# Shaping an antibody Fv against acetolactate synthase

The starting design is an antibody Fv modelled against acetolactate synthase from Thalassospira, possibly a single domain of it.

Target sequence: MTDHAFAASTQDAHTPKSVYCFSVHAAAEPDVMPRVLELFAKRNLVPASWHSIVADGLRGYEELQIDIQVQQLETKVAEHIARCLRQIIHVNTVLTSEKGYSNSALSA

Starting design: VH: EVQLVQSGAEVKKPGSSVKVSCKASGYTFNKYIISWVRQAPGQGLEWMGEIIPKYGKAYYAQKFQGRVTITADESTSTAYMELSSLRSEDTAVYYCARTMNKSPVLGYWGQGTLVTVSS VL: NFMLTQPHSVSESPGKTVTISCTRSSGNTRGKTVQWYQQRPGSAPTTVIYRNNKRPSGVPDRFSGSIDSSSNSASLTISGLKTEDEADYYCQSVDFPSLDFVFGGGTKLTVL

Here is the predicted structure of the unmutated complex.
Amino acid sequence: MTDHAFAASTQDAHTPKSVYCFSVHAAAEPDVMPRVLELFAKRNLVPASWHSIVADGLRGYEELQIDIQVQQLETKVAEHIARCLRQIIHVNTVLTSEKGYSNSALSA
Amino acid sequence: EVQLVQSGAEVKKPGSSVKVSCKASGYTFNKYIISWVRQAPGQGLEWMGEIIPKYGKAYYAQKFQGRVTITADESTSTAYMELSSLRSEDTAVYYCARTMNKSPVLGYWGQGTLVTVSS
Amino acid sequence: NFMLTQPHSVSESPGKTVTISCTRSSGNTRGKTVQWYQQRPGSAPTTVIYRNNKRPSGVPDRFSGSIDSSSNSASLTISGLKTEDEADYYCQSVDFPSLDFVFGGGTKLTVL
């Protein structure tokens, strides 16, 4: 058995990095977006996309909605970021989703 | 100036219903949520539910689900709260309150309506 | 849902400072924005603090609000107490995801 073929294939297939989406729903306060950005900056991460709007949220209450995508994120790191986001004052809800690297998920 | 003027005090028998009105003025009625909050004698504030007049949609605290109906009439700028199957513990002052800037903050309060439930 | 716990009463002398606490139980929700309402005897409530530390127009700057995330609590601080500040004070927050309003039990402030 050649270690070369087996080791290379197995390690690459199990790298658990994906595009993660963070949907942040917060009170519309000017200090929210800087605090959210600081979380990513502290981890030396640059969001690949950032879209924020002030709109009617659930039940017609106005809220700040921030949709953030970060590339090449390990699941553990994404979960930790989500937990930290939920602790920010004025942040009400944080939803996460994974856009995964696998095209088989997209084709389903 | 934002004003919420409620209907007058009522005396009701157990098992009956009460409908309290809340006439709003001084703002665009359908832009802001109206909540209903009650306060039993000597007790604290208790949230009952709210209505989004723009969509005609009401939401209720779990405790009151099935007994409370909150409605709004945009043509008269009036919100209503109806509580059915009244019991003596429903004796309270009932307040309507308008939200502040579409946030879950009650910025403007009506004067309150005393509802007394006694046999 | 969660509960908001306030002391039943507090008292202090005119000109002094009082702090009223509001502690959130360990329910399914995390600390969210807190509002404070004042209710004088025989009157409807009025808003004195919203979104933790904002004052509505007309509320004197001697009223302030703060949050302590480590103790899962909020505080209303009233400095330069006046006899007109004698009232019941309620904290309020919102449960997520239900969006139900939750009020504290209320605190009676006496100005001696």
């Amino acid at each position: 058995m050649t270690d070369h073929a087996f080791a290379a294939s197995t390690q690459d297939a199990h790298t658990p990095k994906s595009v993660y989406c963070f949907s942040v729903h917060a009170a519309a306060e000017p200090d929210v977006m800087p605090r959210v950005l600081e979380l990513f900056a502290k981890r030396n991460l640059v969001p690949a996309s950032w879209h924020s709007i002030v709109a009617d949220g659930l039940r017609g209450y106005e809220e700040l909605q921030i949709d953030i995508q970060v590339q090449q994120l390990e699941t553990k790191v994404a979960e930790h970021i989500a937990r930290c986001l939920r602790q920010i004052i004025h942040v009400n809800t944080v939803l996460t989703s994974e856009k995964g690297y696998s095209n088989s998920a997209l084709s389903a | 100036e934002v004003q919420l003027v409620q209907s007058g005090a009522e005396v009701k028998k157990p098992g009956s219903s009460v409908k309290v009105s809340c006439k709003a003025s001084g703002y665009t009625f359908n832009k802001y949520i109206i909540s209903w909050v009650r306060q039993a004698p000597g007790q604290g504030l208790e949230w009952m539910g709210e209505i989004i007049p723009k969509y005609g949609k009401a939401y209720y605290a779990q405790k009151f689900q099935g007994r409370v109906t909150i409605t709004a009439d945009e043509s008269t700028s009036t919100a209503y709260m109806e509580l059915s199957s009244l019991r003596s513990e429903d004796t309270a002052v009932y307040y309507c309150a308008r939200t502040m800037n579409k946030s879950p903050v009650l910025g403007y309060w009506g004067q309150g309506t005393l509802v007394t439930v006694s046999s | 849902n969660f509960m908001l716990t306030q002391p039943h009463s507090v008292s202090e002398s005119p000109g002094k400072t009082v702090t009223i606490s509001c502690t959130r139980s360990s329910g399914n929700t995390r600390g969210k924005t807190v509002q404070w309402y004042q209710q004088r005897p025989g009157s409807a409530p009025t808003t004195v603090i919203y979104r933790n530390n904002k004052r509505p127009s007309g509320v004197p700057d001697r009223f302030s609000g703060s949050i302590d995330s480590s103790s899962n609590s909020a505080s209303l601080t009233i400095s330069g107490l006046k006899t007109e500040d004698e009232a019941d004070y309620y904290c309020q927050s919102v449960d997520f995801p239900s969006l139900d309003f939750v009020f504290g039990g209320g605190t009676k402030l006496t100005v001696l």

Binder residues carry H: for the heavy chain or L: for the light chain, and target residues have no prefix. Numbering runs sequentially along each chain and follows no antibody scheme.

The heavy-chain loops and CDR-L3 gather around the target's Asp56 to Glu62 stretch. The light chain also meets the segment from Gln87 to Asn92 and forms salt bridges with Glu29. All structures and outcomes here come from computer prediction, not from measurement.

## Round 1

What does H:I52V do to a CDR-H2 isoleucine that rests against Arg59?

Predicted affinity is about the same, so the starting design remains the current lead. The shorter valine only grazes Arg59, while H:Lys54 gains a salt bridge with Asp56. The two changes may offset each other.

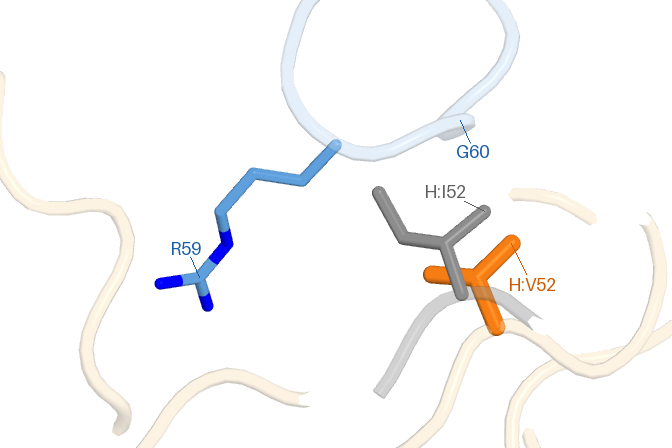
H:I52V beside Arg59 and Gly60, with the old side chain gray, the new one orange and target residues blue. Here and below, any dashes link polar atoms that lie close in one sampled model; the text counts only contacts that most of the models share.

## Round 2

H:Ile33 in CDR-H1 lies against Tyr61. What follows from H:I33N?

Predicted affinity is much higher, and the edit is kept. Asparagine retains the contact and adds hydrogen bonds to Tyr61 and the Arg59 backbone, although H:Lys102 stops packing against Glu62. The small amide probably satisfies polar groups that isoleucine could only cover.

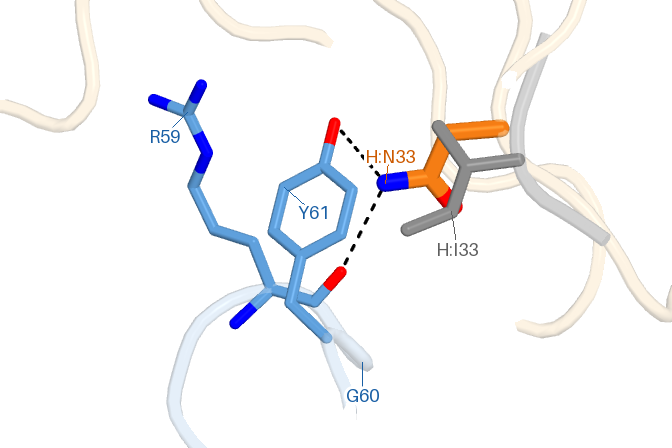
H:I33N with Arg59, Gly60 and Tyr61.

## Round 3

H:Ile52 touches Arg59, while H:Lys102 in CDR-H3 has a salt bridge with Asp56 and a backbone hydrogen bond with Glu62. How does H:I52D/H:K102L fare?

The pair is dropped, with much lower predicted affinity. No reliable pose emerges, so new contacts are unknown. Leucine cannot form the salt bridge, a plausible cost, but the aspartate may also contribute.

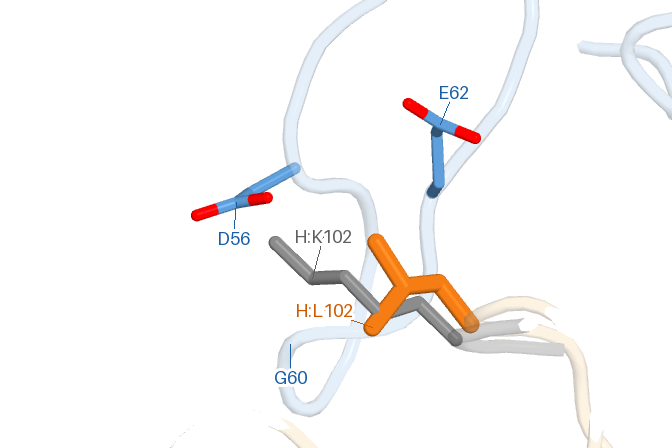
H:K102L with Asp56, Gly60 and Glu62.

## Round 4

What about H:I52V/L:K32R, which alters the Arg59 contact and a CDR-L1 lysine that lies on Asn92 and hydrogen-bonds to its backbone?

Predicted affinity is lower, and the current lead stands. Valine still meets Arg59 and H:Lys54 pairs with Asp56, but the new arginine merely brushes Val91 and Asn92. Since H:I52V alone was neutral earlier, losing the lysine's contacts is the likelier cause.

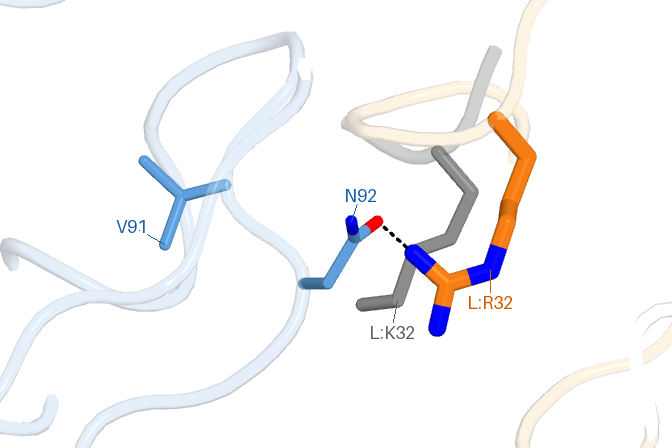
L:K32R near Val91 and Asn92.

## Round 5

L:Phe96 in CDR-L3 leans on Asn92. Does L:F96H make a difference?

Predicted affinity hardly moves, so phenylalanine stays. Histidine keeps the packing and hydrogen-bonds to Asn92, and L:Lys32 gains a bond to the Val91 backbone. These bonds may only repay the cost of taking polar groups out of water.

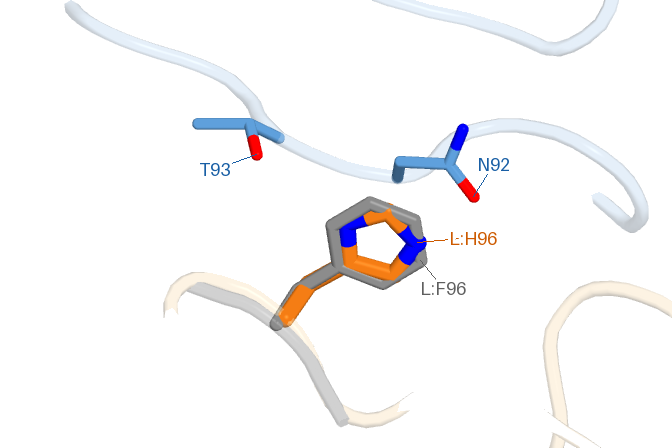
L:F96H beside Asn92 and Thr93.

## Round 6

H:Ser103 in CDR-H3 skims Tyr61, and L:Gly31 in CDR-L1 skims Ile88 through Val91. What comes of H:S103R/L:G31S?

Predicted affinity drops, and neither edit is kept. Arginine bonds to the Ala28 backbone and forms a salt bridge with Glu29, but L:Lys54 loses its own bridge there, suggesting an exchange of partners. Serine makes only faint contact with Ile89 and His90. Either edit could be responsible.

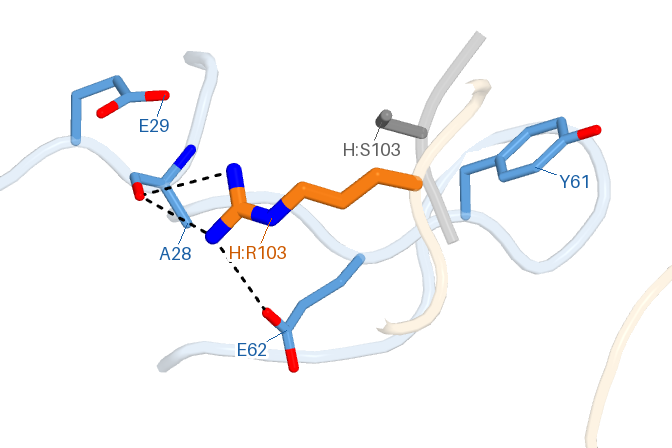
H:S103R with Ala28, Glu29, Tyr61 and Glu62.

## Round 7

In CDR-L3, L:Phe96 contacts Asn92 and the L:Ser98 backbone hydrogen-bonds to Arg59. How does L:F96L/L:S98N compare?

It has lower predicted affinity and is set aside. Both contacts survive, and packing appears between H:Lys102 and Glu62 and between L:Arg51 and Glu29. The contacts do not explain the decline.

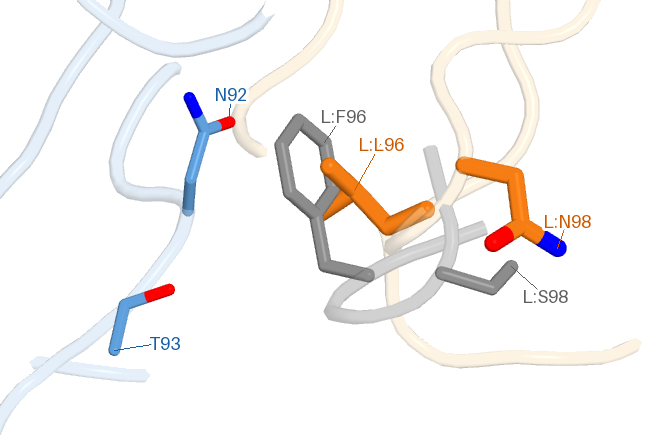
L:F96L/L:S98N with Asn92 and Thr93.

## Round 8

H:Asn33 bonds to Tyr61 and the Arg59 backbone, and H:Thr99 in CDR-H3 sits against Tyr61. What happens with H:N33F/H:T99V?

Predicted affinity falls sharply, leaving the current lead in place. The complex cannot be modelled with confidence. Phenylalanine lacks the amide's bonding groups and may crowd Tyr61, though its effect cannot be separated from the valine's.

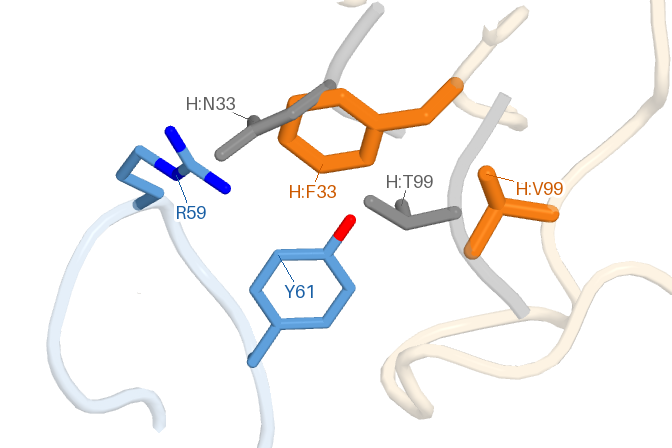
H:N33F/H:T99V with Arg59 and Tyr61.

## Round 9

What is the effect of L:G31Y, where glycine lightly touches Ile88 through Val91?

Predicted affinity is lower, so glycine remains. The tyrosine finds no lasting partner on the target. Its ring may shift the loop while offering nothing in return, though the contacts leave the cause open.

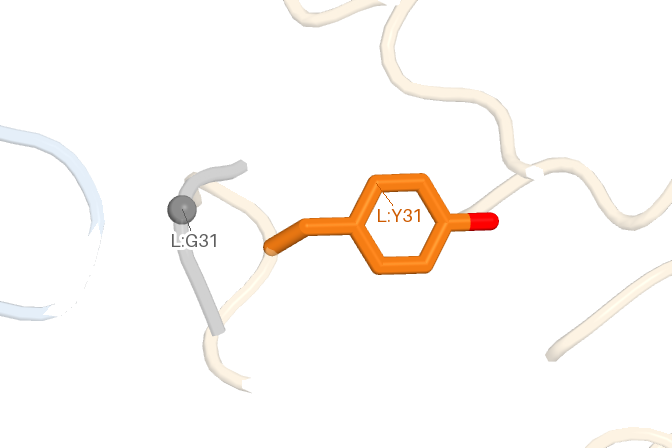
L:G31Y, with the old binder laid onto the new pose and no target residue close enough to draw.

## Round 10

H:Ile52 rests on Arg59, and L:Thr33 in CDR-L1 on His90. Where does H:I52V/L:T33D take the design?

Predicted affinity is higher, and both edits enter the current lead. Both positions keep their packing, and aspartate adds a hydrogen bond to His90. A carboxylate suits a histidine ring, and the valine was neutral earlier, so this bond is the likely reason, although L:T33D is not tested alone.

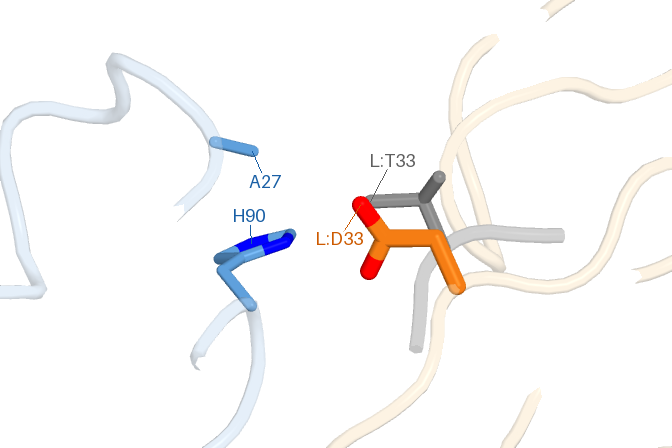
L:T33D beside Ala27 and His90.

## Round 11

With H:Asn33 bonded to Arg59 and Tyr61, and H:Thr99 against Tyr61, what does H:N33D/H:T99W bring?

Much lower predicted affinity rules the pair out. Aspartate scarcely reaches Arg59 and Gly60. Tryptophan lies against Tyr61, but H:Glu50 loses its hydrogen bond and packing there. New contacts elsewhere, including a salt bridge from L:Asp100 to Arg59, apparently cannot make up for the disrupted network around Tyr61.

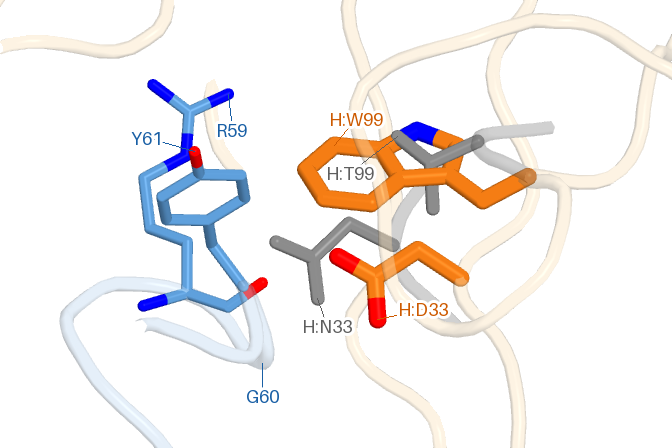
H:N33D/H:T99W with Arg59, Gly60 and Tyr61.

## Round 12

H:Tyr55 in CDR-H2 covers Gly60, while L:Arg30 in CDR-L1 now just grazes Gln87 through His90. What results from H:Y55D/L:R30G?

Predicted affinity rises, and both edits are carried forward. Aspartate has no stable target contact, and glycine only brushes Arg86 through Ile88. H:Asn33 also loses its packing against Tyr61, and L:Leu99 a backbone bond to Arg59. These contacts do not account for the gain; glycine might let CDR-L1 settle more comfortably.

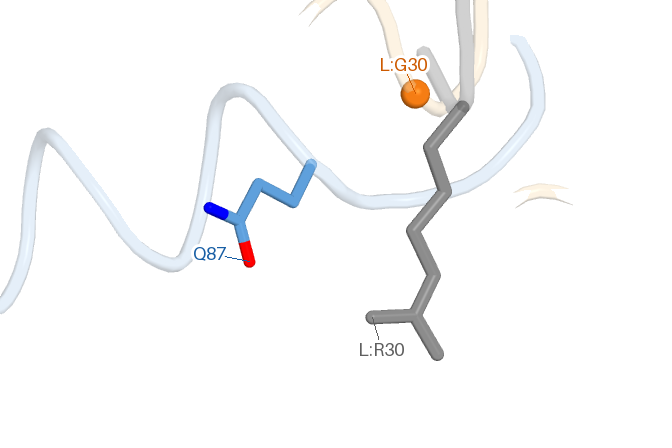
L:R30G near Gln87.

## Round 13

L:Gly30 sits at the fringe of Arg86 through Ile88. Does L:G30Y matter?

Predicted affinity is essentially unchanged, and the current lead keeps glycine. Tyrosine makes only glancing contact with Gln87, suggesting that a side chain here adds little to the interface.

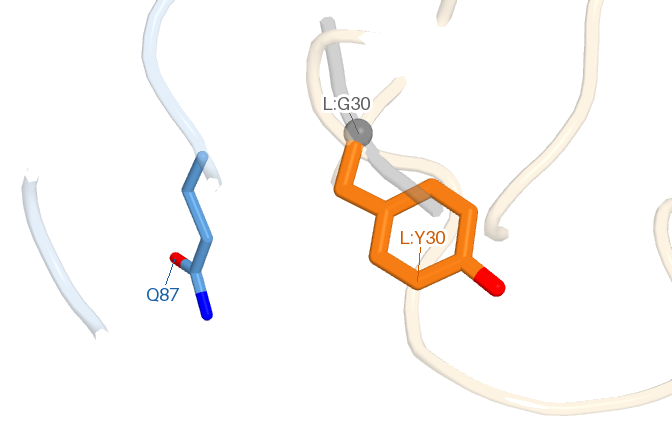
L:G30Y near Gln87.

## Round 14

H:Lys102 engages Asp56 and the Glu62 backbone, and L:Lys32 lies along Asn92. How does the design respond to H:K102Y/L:K32Y?

Predicted affinity is far lower, so both lysines stay. The pose is too uncertain to read contacts from. As in round 3, the charge that pairs with Asp56 is removed, but again a second edit may share the blame.

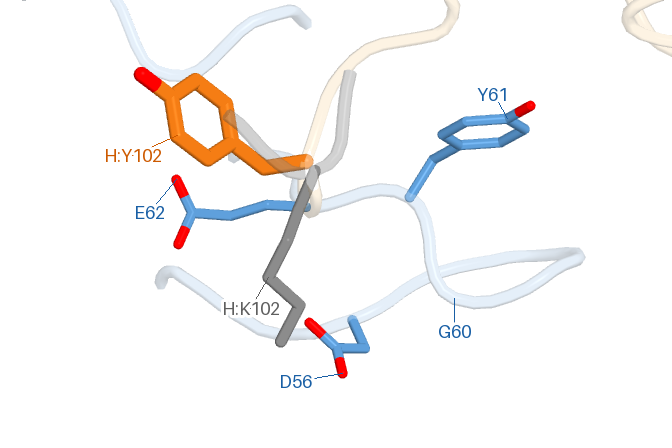
H:K102Y with Asp56, Gly60, Tyr61 and Glu62, the variant laid onto the earlier design's pose.

## Round 15

L:Asp33 touches and hydrogen-bonds to His90, and L:Phe96 meets Asn92. What does L:D33T/L:F96L change?

The variant is discarded, its predicted affinity much lower. Leucine still meets Asn92, but threonine hardly reaches Ala27 or His90. L:Gly31 loses its backbone bond with His90, L:Lys32 its packing against Asn92, and L:Arg51 its contact with Ala27. Aspartate may anchor this region, although L:F96L also figured in the decline of round 7.

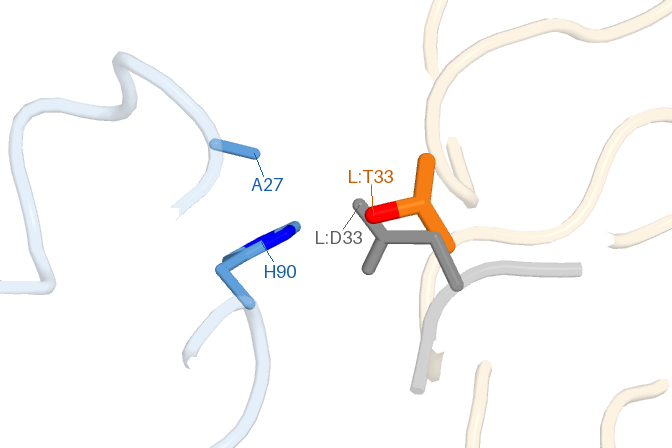
L:D33T beside Ala27 and His90.

## Round 16

L:Gly31 now shares a backbone hydrogen bond with His90. What happens on making L:G31I?

Predicted affinity stays about level, and the edit is not adopted. Isoleucine gives up that bond and only skims Ile89. Meanwhile L:Lys32 leaves Asn92 to lie against Val91 and bond to the backbones of Arg86 and Ile88, which may compensate. Bulk at this position is therefore not always penalized.

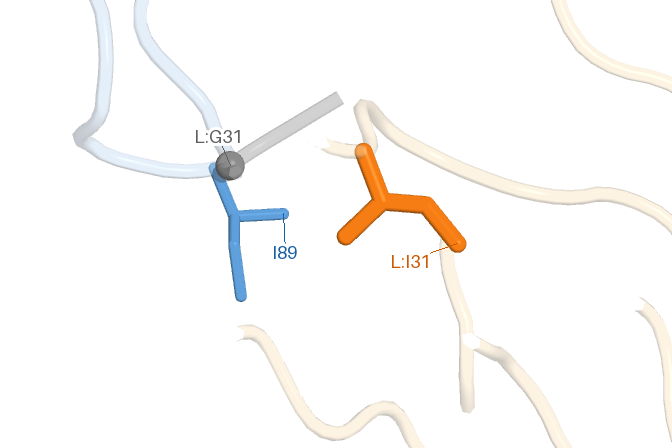
L:G31I near Ile89, with the old binder laid onto the new pose.

## Round 17

H:Tyr59 in CDR-H2 presses against the target's Arg59, and L:Lys54 in CDR-L2 has a salt bridge with Glu29. How does H:Y59N/L:K54H turn out?

Predicted affinity is lower, and the current lead is retained. Asparagine still contacts Arg59, while histidine touches and hydrogen-bonds to Glu29. The lost salt bridge, the smaller surface against Arg59, or both could be the cause.

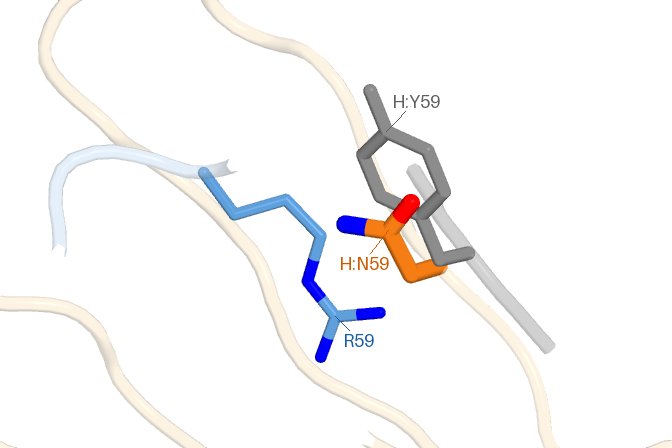
H:Y59N beside the target's Arg59.

## The resulting design

The best design is the one from round 12, carrying H:I33N/H:I52V/H:Y55D/L:R30G/L:T33D. Its predicted affinity is much higher than that of the starting design, and its interface is modelled with confidence.

Final design: VH: EVQLVQSGAEVKKPGSSVKVSCKASGYTFNKYNISWVRQAPGQGLEWMGEIVPKDGKAYYAQKFQGRVTITADESTSTAYMELSSLRSEDTAVYYCARTMNKSPVLGYWGQGTLVTVSS VL: NFMLTQPHSVSESPGKTVTISCTRSSGNTGGKDVQWYQQRPGSAPTTVIYRNNKRPSGVPDRFSGSIDSSSNSASLTISGLKTEDEADYYCQSVDFPSLDFVFGGGTKLTVL

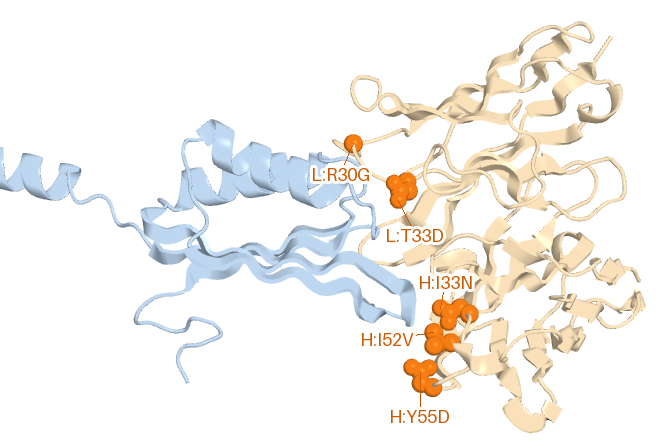
The whole final complex, with the target pale blue, the binder pale orange and side chains that differ from the start as orange spheres.

## What does this target want from a binder?

The predictions favor a compact polar network around Arg59 and Tyr61. The clearest evidence is for H:Asn33, a small neutral amide that hydrogen-bonds to both. H:Glu50 also engages both, while H:Thr99 and H:Pro104 pack against Tyr61, and H:Val52, H:Tyr59 and L:Leu99 give Arg59 nonpolar or aromatic surfaces.

They also favor positive charges facing the target's acids: H:Lys102 at Asp56, and L:Arg51 and L:Lys54 at Glu29. At His90 the preferred partner is a short hydrogen-bond acceptor, L:Asp33, with L:Lys32 and a ring at light position 96, phenylalanine or histidine, against Asn92. Most of these preferences rest on paired edits or contacts alone, so they are less certain.

The predictions argue against bulky or charged replacements of the H:Asn33 and H:Thr99 pair, and against giving up the lysine salt bridges. Larger side chains at light positions 30 and 31 bring no predicted gain over glycine. An added bond does not guarantee higher predicted affinity, so each should be weighed against the contacts lost nearby.